# Side-chain replacements in a minibinder against a terminase

The target was a terminase from Erythrobacteraceae. The site was mostly helical, with leucine-rich patches bordered by many lysines and arginines. The binder was a 63-residue, three-helix design that met the site mainly through its second helix.

Target sequence: MPKRTKRTKLRPEQKATERGLTRHWRGLFLETLAETSNVSEAARVSGASPSRAYKLRRENTEFRKNWGAALLEGYEHLEMETLERLRFGTSPDDRKFDIPNALRLLTVHRESAAKEKARRGKRDKDAVLASLNAKLDRMRERKAATQLLLTHEGKVHDDRD

Starting binder: MKRLIRQLAEIAENPRQERYLLEWVRNDVMEAAAANGEPREGERFWREIARRFRAEIARRARQ

Predicted complex (target, then binder):
Amino acid sequence: MPKRTKRTKLRPEQKATERGLTRHWRGLFLETLAETSNVSEAARVSGASPSRAYKLRRENTEFRKNWGAALLEGYEHLEMETLERLRFGTSPDDRKFDIPNALRLLTVHRESAAKEKARRGKRDKDAVLASLNAKLDRMRERKAATQLLLTHEGKVHDDRD
Amino acid sequence: MKRLIRQLAEIAENPRQERYLLEWVRNDVMEAAAANGEPREGERFWREIARRFRAEIARRARQ
């Protein structure tokens, strides 16, 4: 017989679920949208219908703004993940990341990213070059930070391959 | 420009990676071009980047 635990001071992390209309559905929707760039999947995960999400987007300026930001975030995540694979190569079991498919997905979602960035202003050639260089610099910084962490934990650096 | 080309060349180790890097760059360039409503300018800019990148790869191969 399982014992009852006294939990007078602490509650487990739980998401309240109600008819797909929990307080958290908007956040979960936007998080999933940022991760997948897929409205249907974000709706499914959050428990809200796609129609409800689009209605809220139309009616709520803040949600609409966060929707565009989520799509841009998802695009940028994929972009950096693709760069990471291109820059540092693949591990022996890196078969699950498909660089050609990732590049095609970036192309498919490019218009959505462009719409969100257009709201922020035009980017001339110098800004584009600066952005590209910054992305490459950031990836280099992540690699260096990871190596320092591994060295601190006593791990050997990668074995060259 | 020079810095970008140098950084890309440091990553590329074979022709397949060269194509993937150029496609990766193209996405950012054409995204900005779409946001500006200037797709032809974006295409020309990307072609210039590609030309310089290939020239740098060739230069490094002679070292």

Every structure and binding outcome described here was predicted by computation, and none was measured.

## Trial 1: Ala34 to Asp

Binder Ala34, late in helix 2, only grazed target Ala114. For binding to the target, replacing it with Asp was predicted to be about neutral, so the starting design stayed. The binder shifted, and Asp34 found no lasting partner, which suggested that this position lay too near the rim for the charge to help.

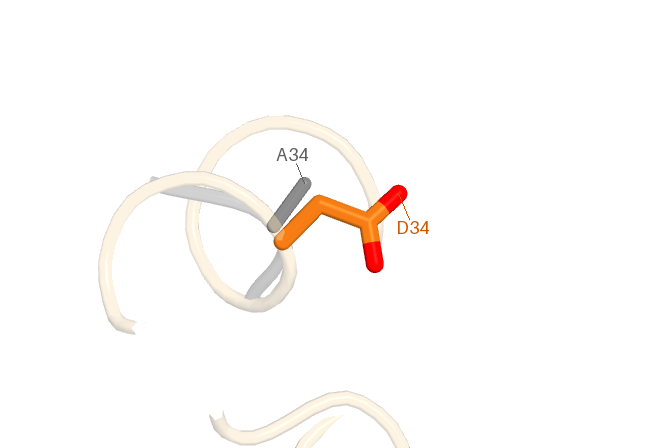
Ala34 to Asp, with the old binder laid onto the new pose, the old side chain gray and the new one orange; target residues are blue in close-ups, but none is near enough here. Throughout, dashed lines are the polar contacts of just the one model drawn; only those that persist from model to model count as bonds in the text.

## Trial 2: Trp24 to Phe, Glu31 to Ala, Ile49 to Lys

In helix 2, binder Trp24 sat among target Glu79, Thr82, Leu83, Leu86, Leu132, Lys135 and Leu136 and hydrogen-bonded to the Glu79 backbone. Binder Glu31 formed salt bridges with target Lys117 and Arg123, while Ile49 in helix 3 brushed target Leu129. With these replacements included, the binder was predicted to fall far behind the best design so far.

No reliable pose emerged. Phe is smaller than Trp and lacks its ring NH, so lost packing and hydrogen bonding were plausible causes, though the other replacements could share the blame.

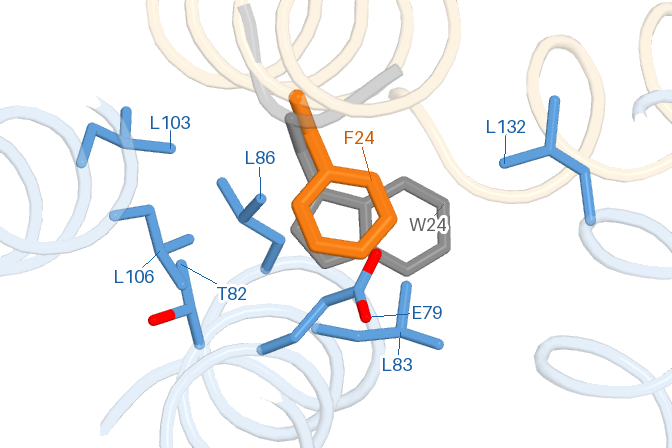
Trp24 to Phe, laid onto the earlier pose, among target Glu79, Thr82, Leu83, Leu86 and Leu132.

## Trial 3: Tyr20 to Phe, Ala35 to Gly, Ile49 to Pro

Binder Tyr20 lay against target Leu86, Ile99, Pro100 and Leu103. Farther along helix 2, Ala35 met target Ala114 and Ala118, and binder Ile49 skimmed target Leu129. On this prediction, the set would make binding much weaker.

The variant could not be placed with confidence. Gly and Pro both tend to destabilize helices, so the damage may have been to the binder's own fold.

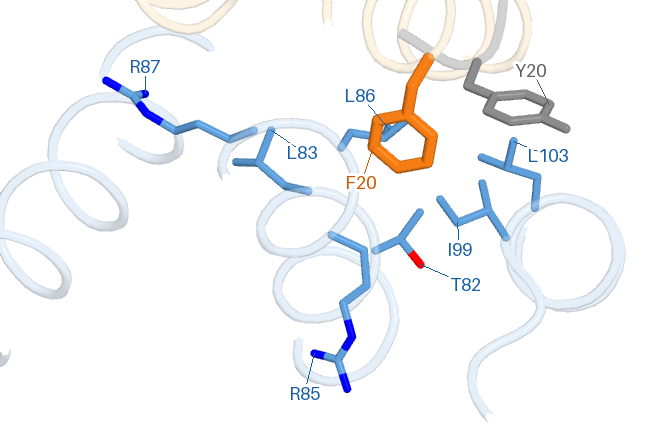
Tyr20 to Phe, laid onto the earlier pose, near target Leu86, Ile99 and Leu103.

## Trial 4: Gln17 to Thr

Binder Gln17, early in helix 2, hydrogen-bonded to the backbone of target Leu86. For predicted binding, Thr here was severely detrimental.

This replacement alone left the pose uncertain. Thr probably could not reach as far as Gln, and its beta branch is also less suited to a helix.

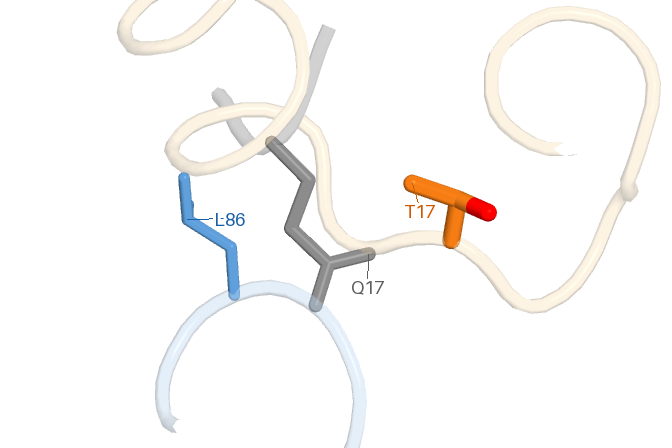
Gln17 to Thr, laid onto the earlier pose, beside target Leu86.

## Trial 5: Leu4 to Met, Asn27 to Asp, Ala32 to Thr

Binder Leu4 in helix 1 rested on target Leu132. In helix 2, Asn27 touched target Leu106 and hydrogen-bonded to Thr107 and Arg110, while binder Ala32 met target Arg123. As long as it carried these replacements, the binder was expected to underperform the best design so far by a wide margin.

There was no dependable pose, so the contacts could not explain the drop or single out a culprit.

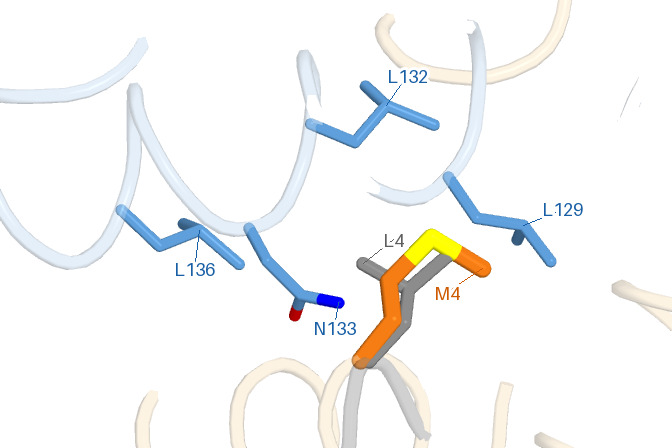
Leu4 to Met, laid onto the earlier pose, with target Leu129, Leu132, Asn133 and Leu136.

## Trial 6: Leu8 to Val, Ala34 to Ile, Ile49 to Met

These binder residues, one from each helix, made only glancing contact with target Leu136, Ala114 and Leu129, respectively. As modelled, replacing them would make binding far weaker.

No clear placement was found. Val and Ile are beta-branched and might have disturbed the helices or their packing, but the cause remained unresolved.

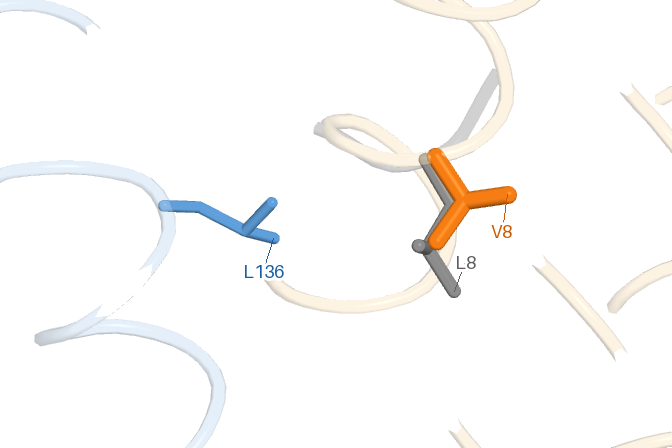
Leu8 to Val, laid onto the earlier pose, next to target Leu136.

## Trial 7: Glu31 to Leu

Binder Glu31 lay along target Arg110, Ala113, Ala114 and Lys117, pairing its charge with Lys117 and Arg123. For binding to the target, Leu was predicted to be beneficial, and this variant became the best design so far.

Leu31 gave up the salt bridges, kept the packing against target Arg110, Ala113 and Ala114, and reached Tyr75. Binder Ala35 also gained contact with target Lys117. Despite the nearby charges, a surface made of alanines, an aromatic ring and an arginine's hydrocarbon stem apparently suited Leu better than a carboxylate.

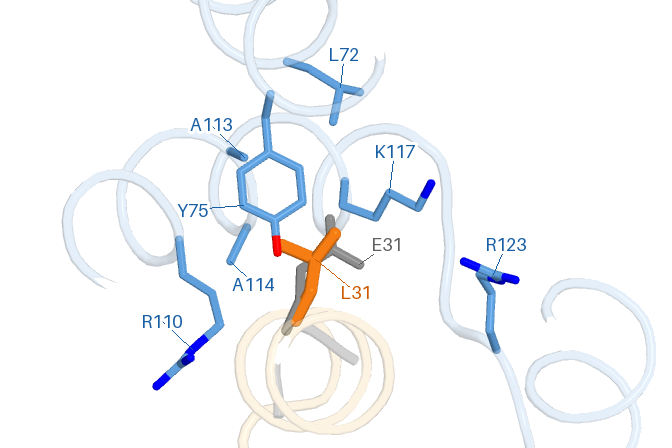
Glu31 to Leu, with target Tyr75, Arg110, Ala113, Ala114, Lys117 and Arg123.

## Trial 8: Glu10 to Ser, Tyr20 to Lys, Phe45 to Met

In the Leu31 design, binder Glu10 had no stable target partner. Binder Tyr20 covered target Leu86, Ile99, Pro100 and Leu103, and Phe45 in helix 3 leaned on target Lys125, Val128 and Leu129. On this prediction, the replacements would weaken binding greatly.

Met45 kept the same neighbours, but neither Ser10 nor Lys20 held onto the target. The pose moved, and binder Ile11, Gln17 and Glu23 lost contacts. Trading a ring for a charge over a nonpolar patch at position 20 was the likeliest cause, though it was not tested alone.

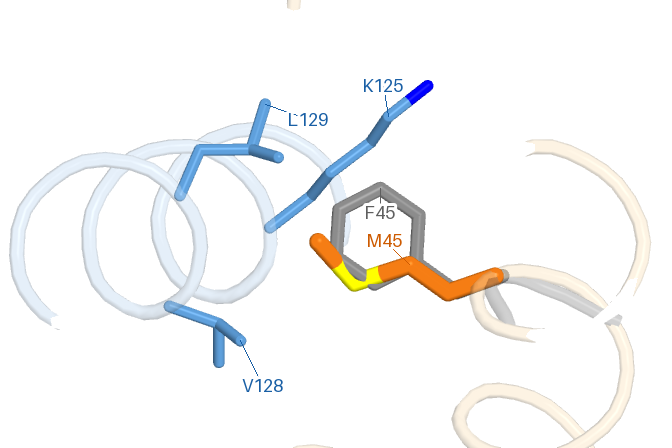
Phe45 to Met, with the old binder laid onto the new pose, beside target Lys125, Val128 and Leu129.

## Trial 9: Asp28 to Asn

Binder Asp28, midway along helix 2, touched target Leu132 and formed a salt bridge with Lys135, but also sat near the negative Glu79. For computed binding, Asn was detrimental.

Asn28 still touched target Leu132 and now hydrogen-bonded to Lys135. The binder shifted, losing Ile11's contact with target Arg87 and Gln17's hydrogen bond. Relieving the repulsion seemingly did not repay the loss of the salt bridge.

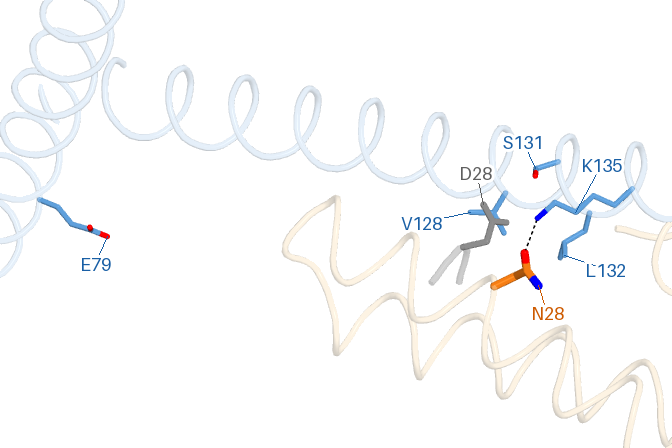
Asp28 to Asn, with target Glu79, Leu132 and Lys135.

## Trial 10: Leu31 to Ile

Binder Leu31 nestled against target Tyr75, Arg110, Ala113 and Ala114. With Ile in its place, the binder was predicted to trail far behind the best design so far.

Ile31 made no persistent contact, and in the altered pose binder Ile11, Gln17 and Tyr20 lost contacts with target Leu86 or Arg87. Ile has the same atoms as Leu but branches nearer the backbone, so shape probably mattered beyond hydrophobicity.

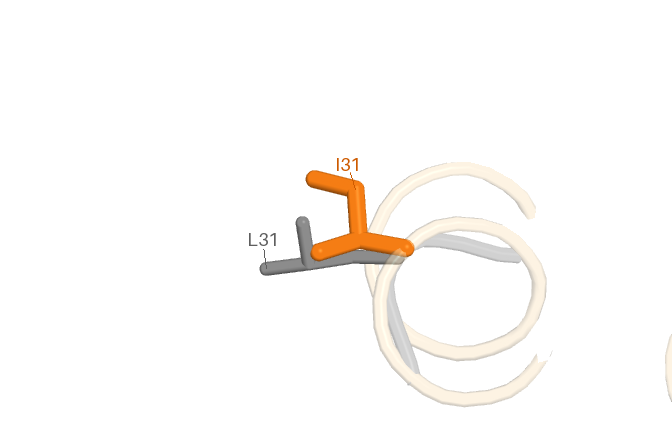
Leu31 to Ile, with the old binder laid onto the new pose and no target residue near enough to draw.

## Trial 11: Leu31 to Ala

This replacement trimmed the same binder Leu31, seated by target Tyr75 and Ala114, to a methyl group. On this prediction, it would make binding weaker, so Leu31 stayed.

Ala31 held no steady contact, and the binder again shifted and lost contacts at target Leu86 and Arg87. Ala was presumably too short. It cost less than Ile, perhaps because it sits more comfortably in a helix.

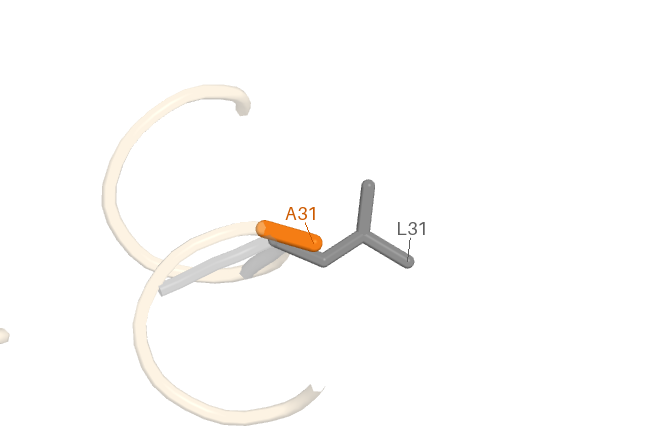
Leu31 to Ala, with the old binder laid onto the new pose and no target residue within drawing range.

## Trial 12: Gln7 to Asn, Asn27 to Ala, Ala34 to Arg

Binder Gln7 in helix 1 touched target Leu136 and hydrogen-bonded to Asn133, Asp137 and Arg140. Binder Asn27 bonded to target Thr107 and Arg110, while binder Ala34 grazed target Glu111 and Ala114. For binding, the combination was predicted to be strongly detrimental.

The pose became unreliable. The shorter Asn7 may have missed its partners, or Arg34 may have been repelled by the basic site, but the effects could not be separated.

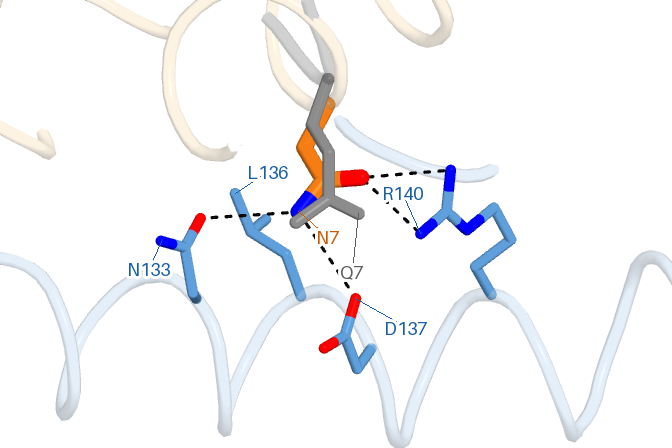
Gln7 to Asn, with target Asn133, Leu136, Asp137 and Arg140.

## Trial 13: Asp28 to His, Ala32 to Glu, Phe45 to Leu

Binder Asp28 still paired with target Lys135 close to Glu79. Binder Ala32 by now only brushed target Val128, and binder Phe45 lay on target Lys125, Val128 and Leu129. With these replacements included, the binder was predicted to outbind the best design so far, and all three were carried forward.

His28 hydrogen-bonded to target Glu79 and Ser131 while packing against Leu132 and Lys135. Glu32 formed salt bridges with target Lys117 and Arg123, the former partners of binder Glu31. Leu45 kept target Lys125 and Val128 but lost Leu129. Turning a repulsion into a hydrogen bond and restoring the charge pairs plausibly helped, although no replacement could be credited individually.

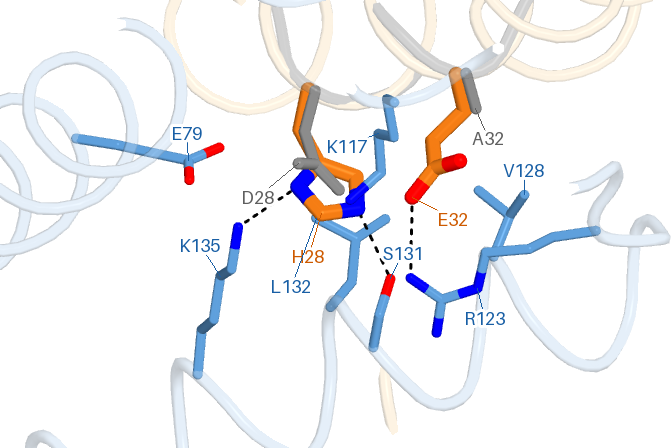
Asp28 to His and Ala32 to Glu, with target Glu79, Lys117, Arg123, Ser131 and Lys135.

## Trial 14: Glu10 to Asp, Glu13 to Arg, Asn27 to Ala

In this design, binder Glu10 formed a salt bridge with target Arg140, and Glu13, in a binder loop, scarcely reached target Arg87. Binder Asn27 hydrogen-bonded to target Thr107 and Arg110. As computed, the set would leave binding about the same, and it was not kept.

Asp10 lost the salt bridge, and Arg13 put a like charge near target Arg87. Ala27 retained only a backbone hydrogen bond to target Tyr75 and contact with Leu106, while binder Ile49 settled onto target Leu129. The lost polar contacts appeared dispensable here. That hinted that Asn27 to Ala was not the main problem in trial 12, though the parent designs differed.

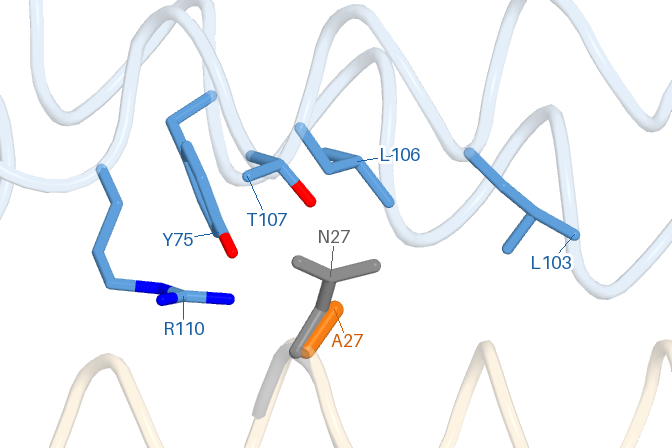
Asn27 to Ala, with target Tyr75, Leu106, Thr107 and Arg110.

## Trial 15: Leu8 to Ala

Binder Leu8 in helix 1 now packed against target Leu136. For predicted binding, Ala was roughly neutral, and Leu8 stayed.

Ala8 hardly reached target Leu136, while binder His28 gained packing against target Glu79. Bulk at position 8 seemed to contribute little.

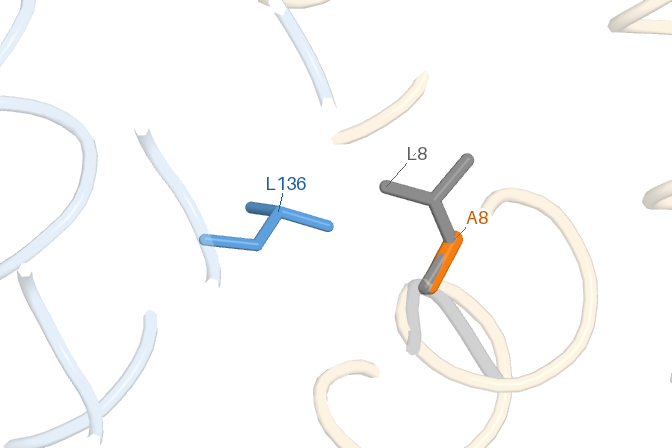
Leu8 to Ala, beside target Leu136.

## Trial 16: Leu8 to Asn

The same binder Leu8, resting on target Leu136, became a polar amide. As long as Asn8 was included, the binder was expected to do far worse than the best design so far.

Like Ala, Asn only grazed target Leu136, but now binder Gln7 lost its hydrogen bond to target Arg140, and binder Ile11 came off target Met139. Since Ala was tolerated, lost bulk was an unlikely explanation. An amide in nonpolar surroundings, or Asn's low helix propensity, fitted better.

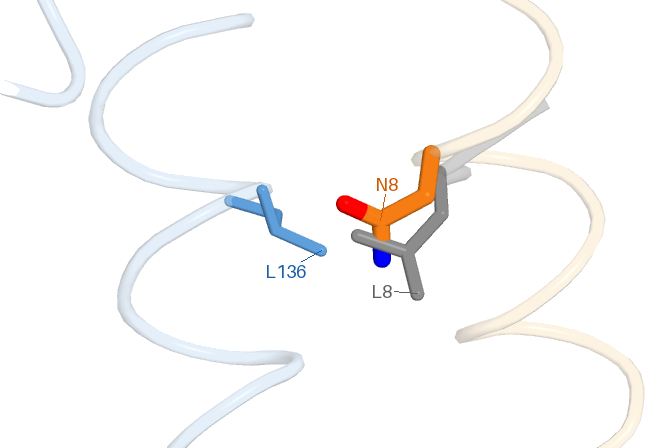
Leu8 to Asn, beside target Leu136.

## Trial 17: Glu32 to Tyr

Binder Glu32 touched target Val128 and formed salt bridges with Lys117 and Arg123. On this prediction, Tyr would make binding little different, so Glu32 stayed.

Tyr32 packed against those same target residues and Ser131, to which it also hydrogen-bonded. The ring and its hydroxyl apparently made up for the missing salt bridges.

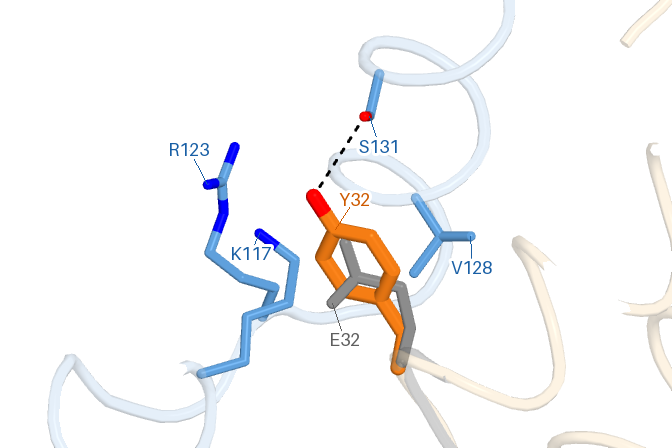
Glu32 to Tyr, with target Lys117, Arg123, Val128 and Ser131.

## The final design and what this target wants

The best design overall came from trial 13 and carried Asp28 to His, Glu31 to Leu, Ala32 to Glu and Phe45 to Leu. It was predicted to bind far better than the start, with a confidently modelled interface.

Final binder: MKRLIRQLAEIAENPRQERYLLEWVRNHVMLEAAANGEPREGERLWREIARRFRAEIARRARQ

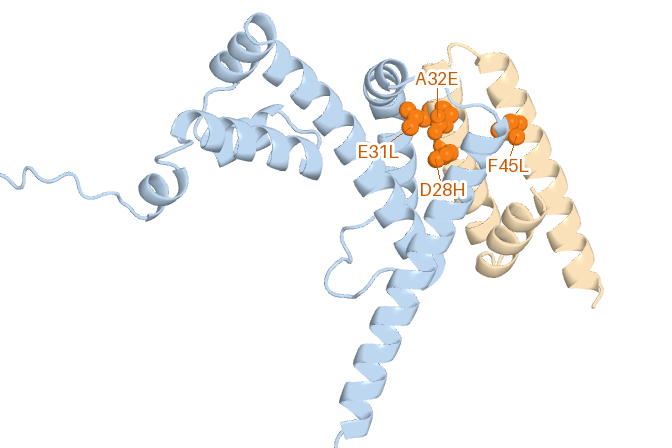
The final complex, with the target pale blue, the binder pale orange and side chains that differ from the start as orange spheres.

The predictions favored an interface carried by binder helix 2. Gln17 reached the target Leu86 backbone, and Leu31 fitted the patch by target Tyr75 better than Glu, Ile or Ala. Both preferences rested on single replacements. The binder's aromatic Tyr20 and Trp24 covered the leucine-rich surface, though they were only ever replaced in combinations.

Binder His28, bonding to target Glu79 and Ser131, was favored together with Glu32 and Leu45, and Tyr served about equally at position 32. In helix 1, Gln7 supplied hydrogen bonds and position 8 accepted Leu or Ala, while the polar contacts of Glu10 and Asn27 looked optional.

The predictions argued against Thr17, Ile31, Ala31, Asn8 and Asn28 in the binder. Less certainly, they also disfavored shrinking Trp24 or Gln7, putting a charge at position 20, and introducing Gly or Pro into the helices.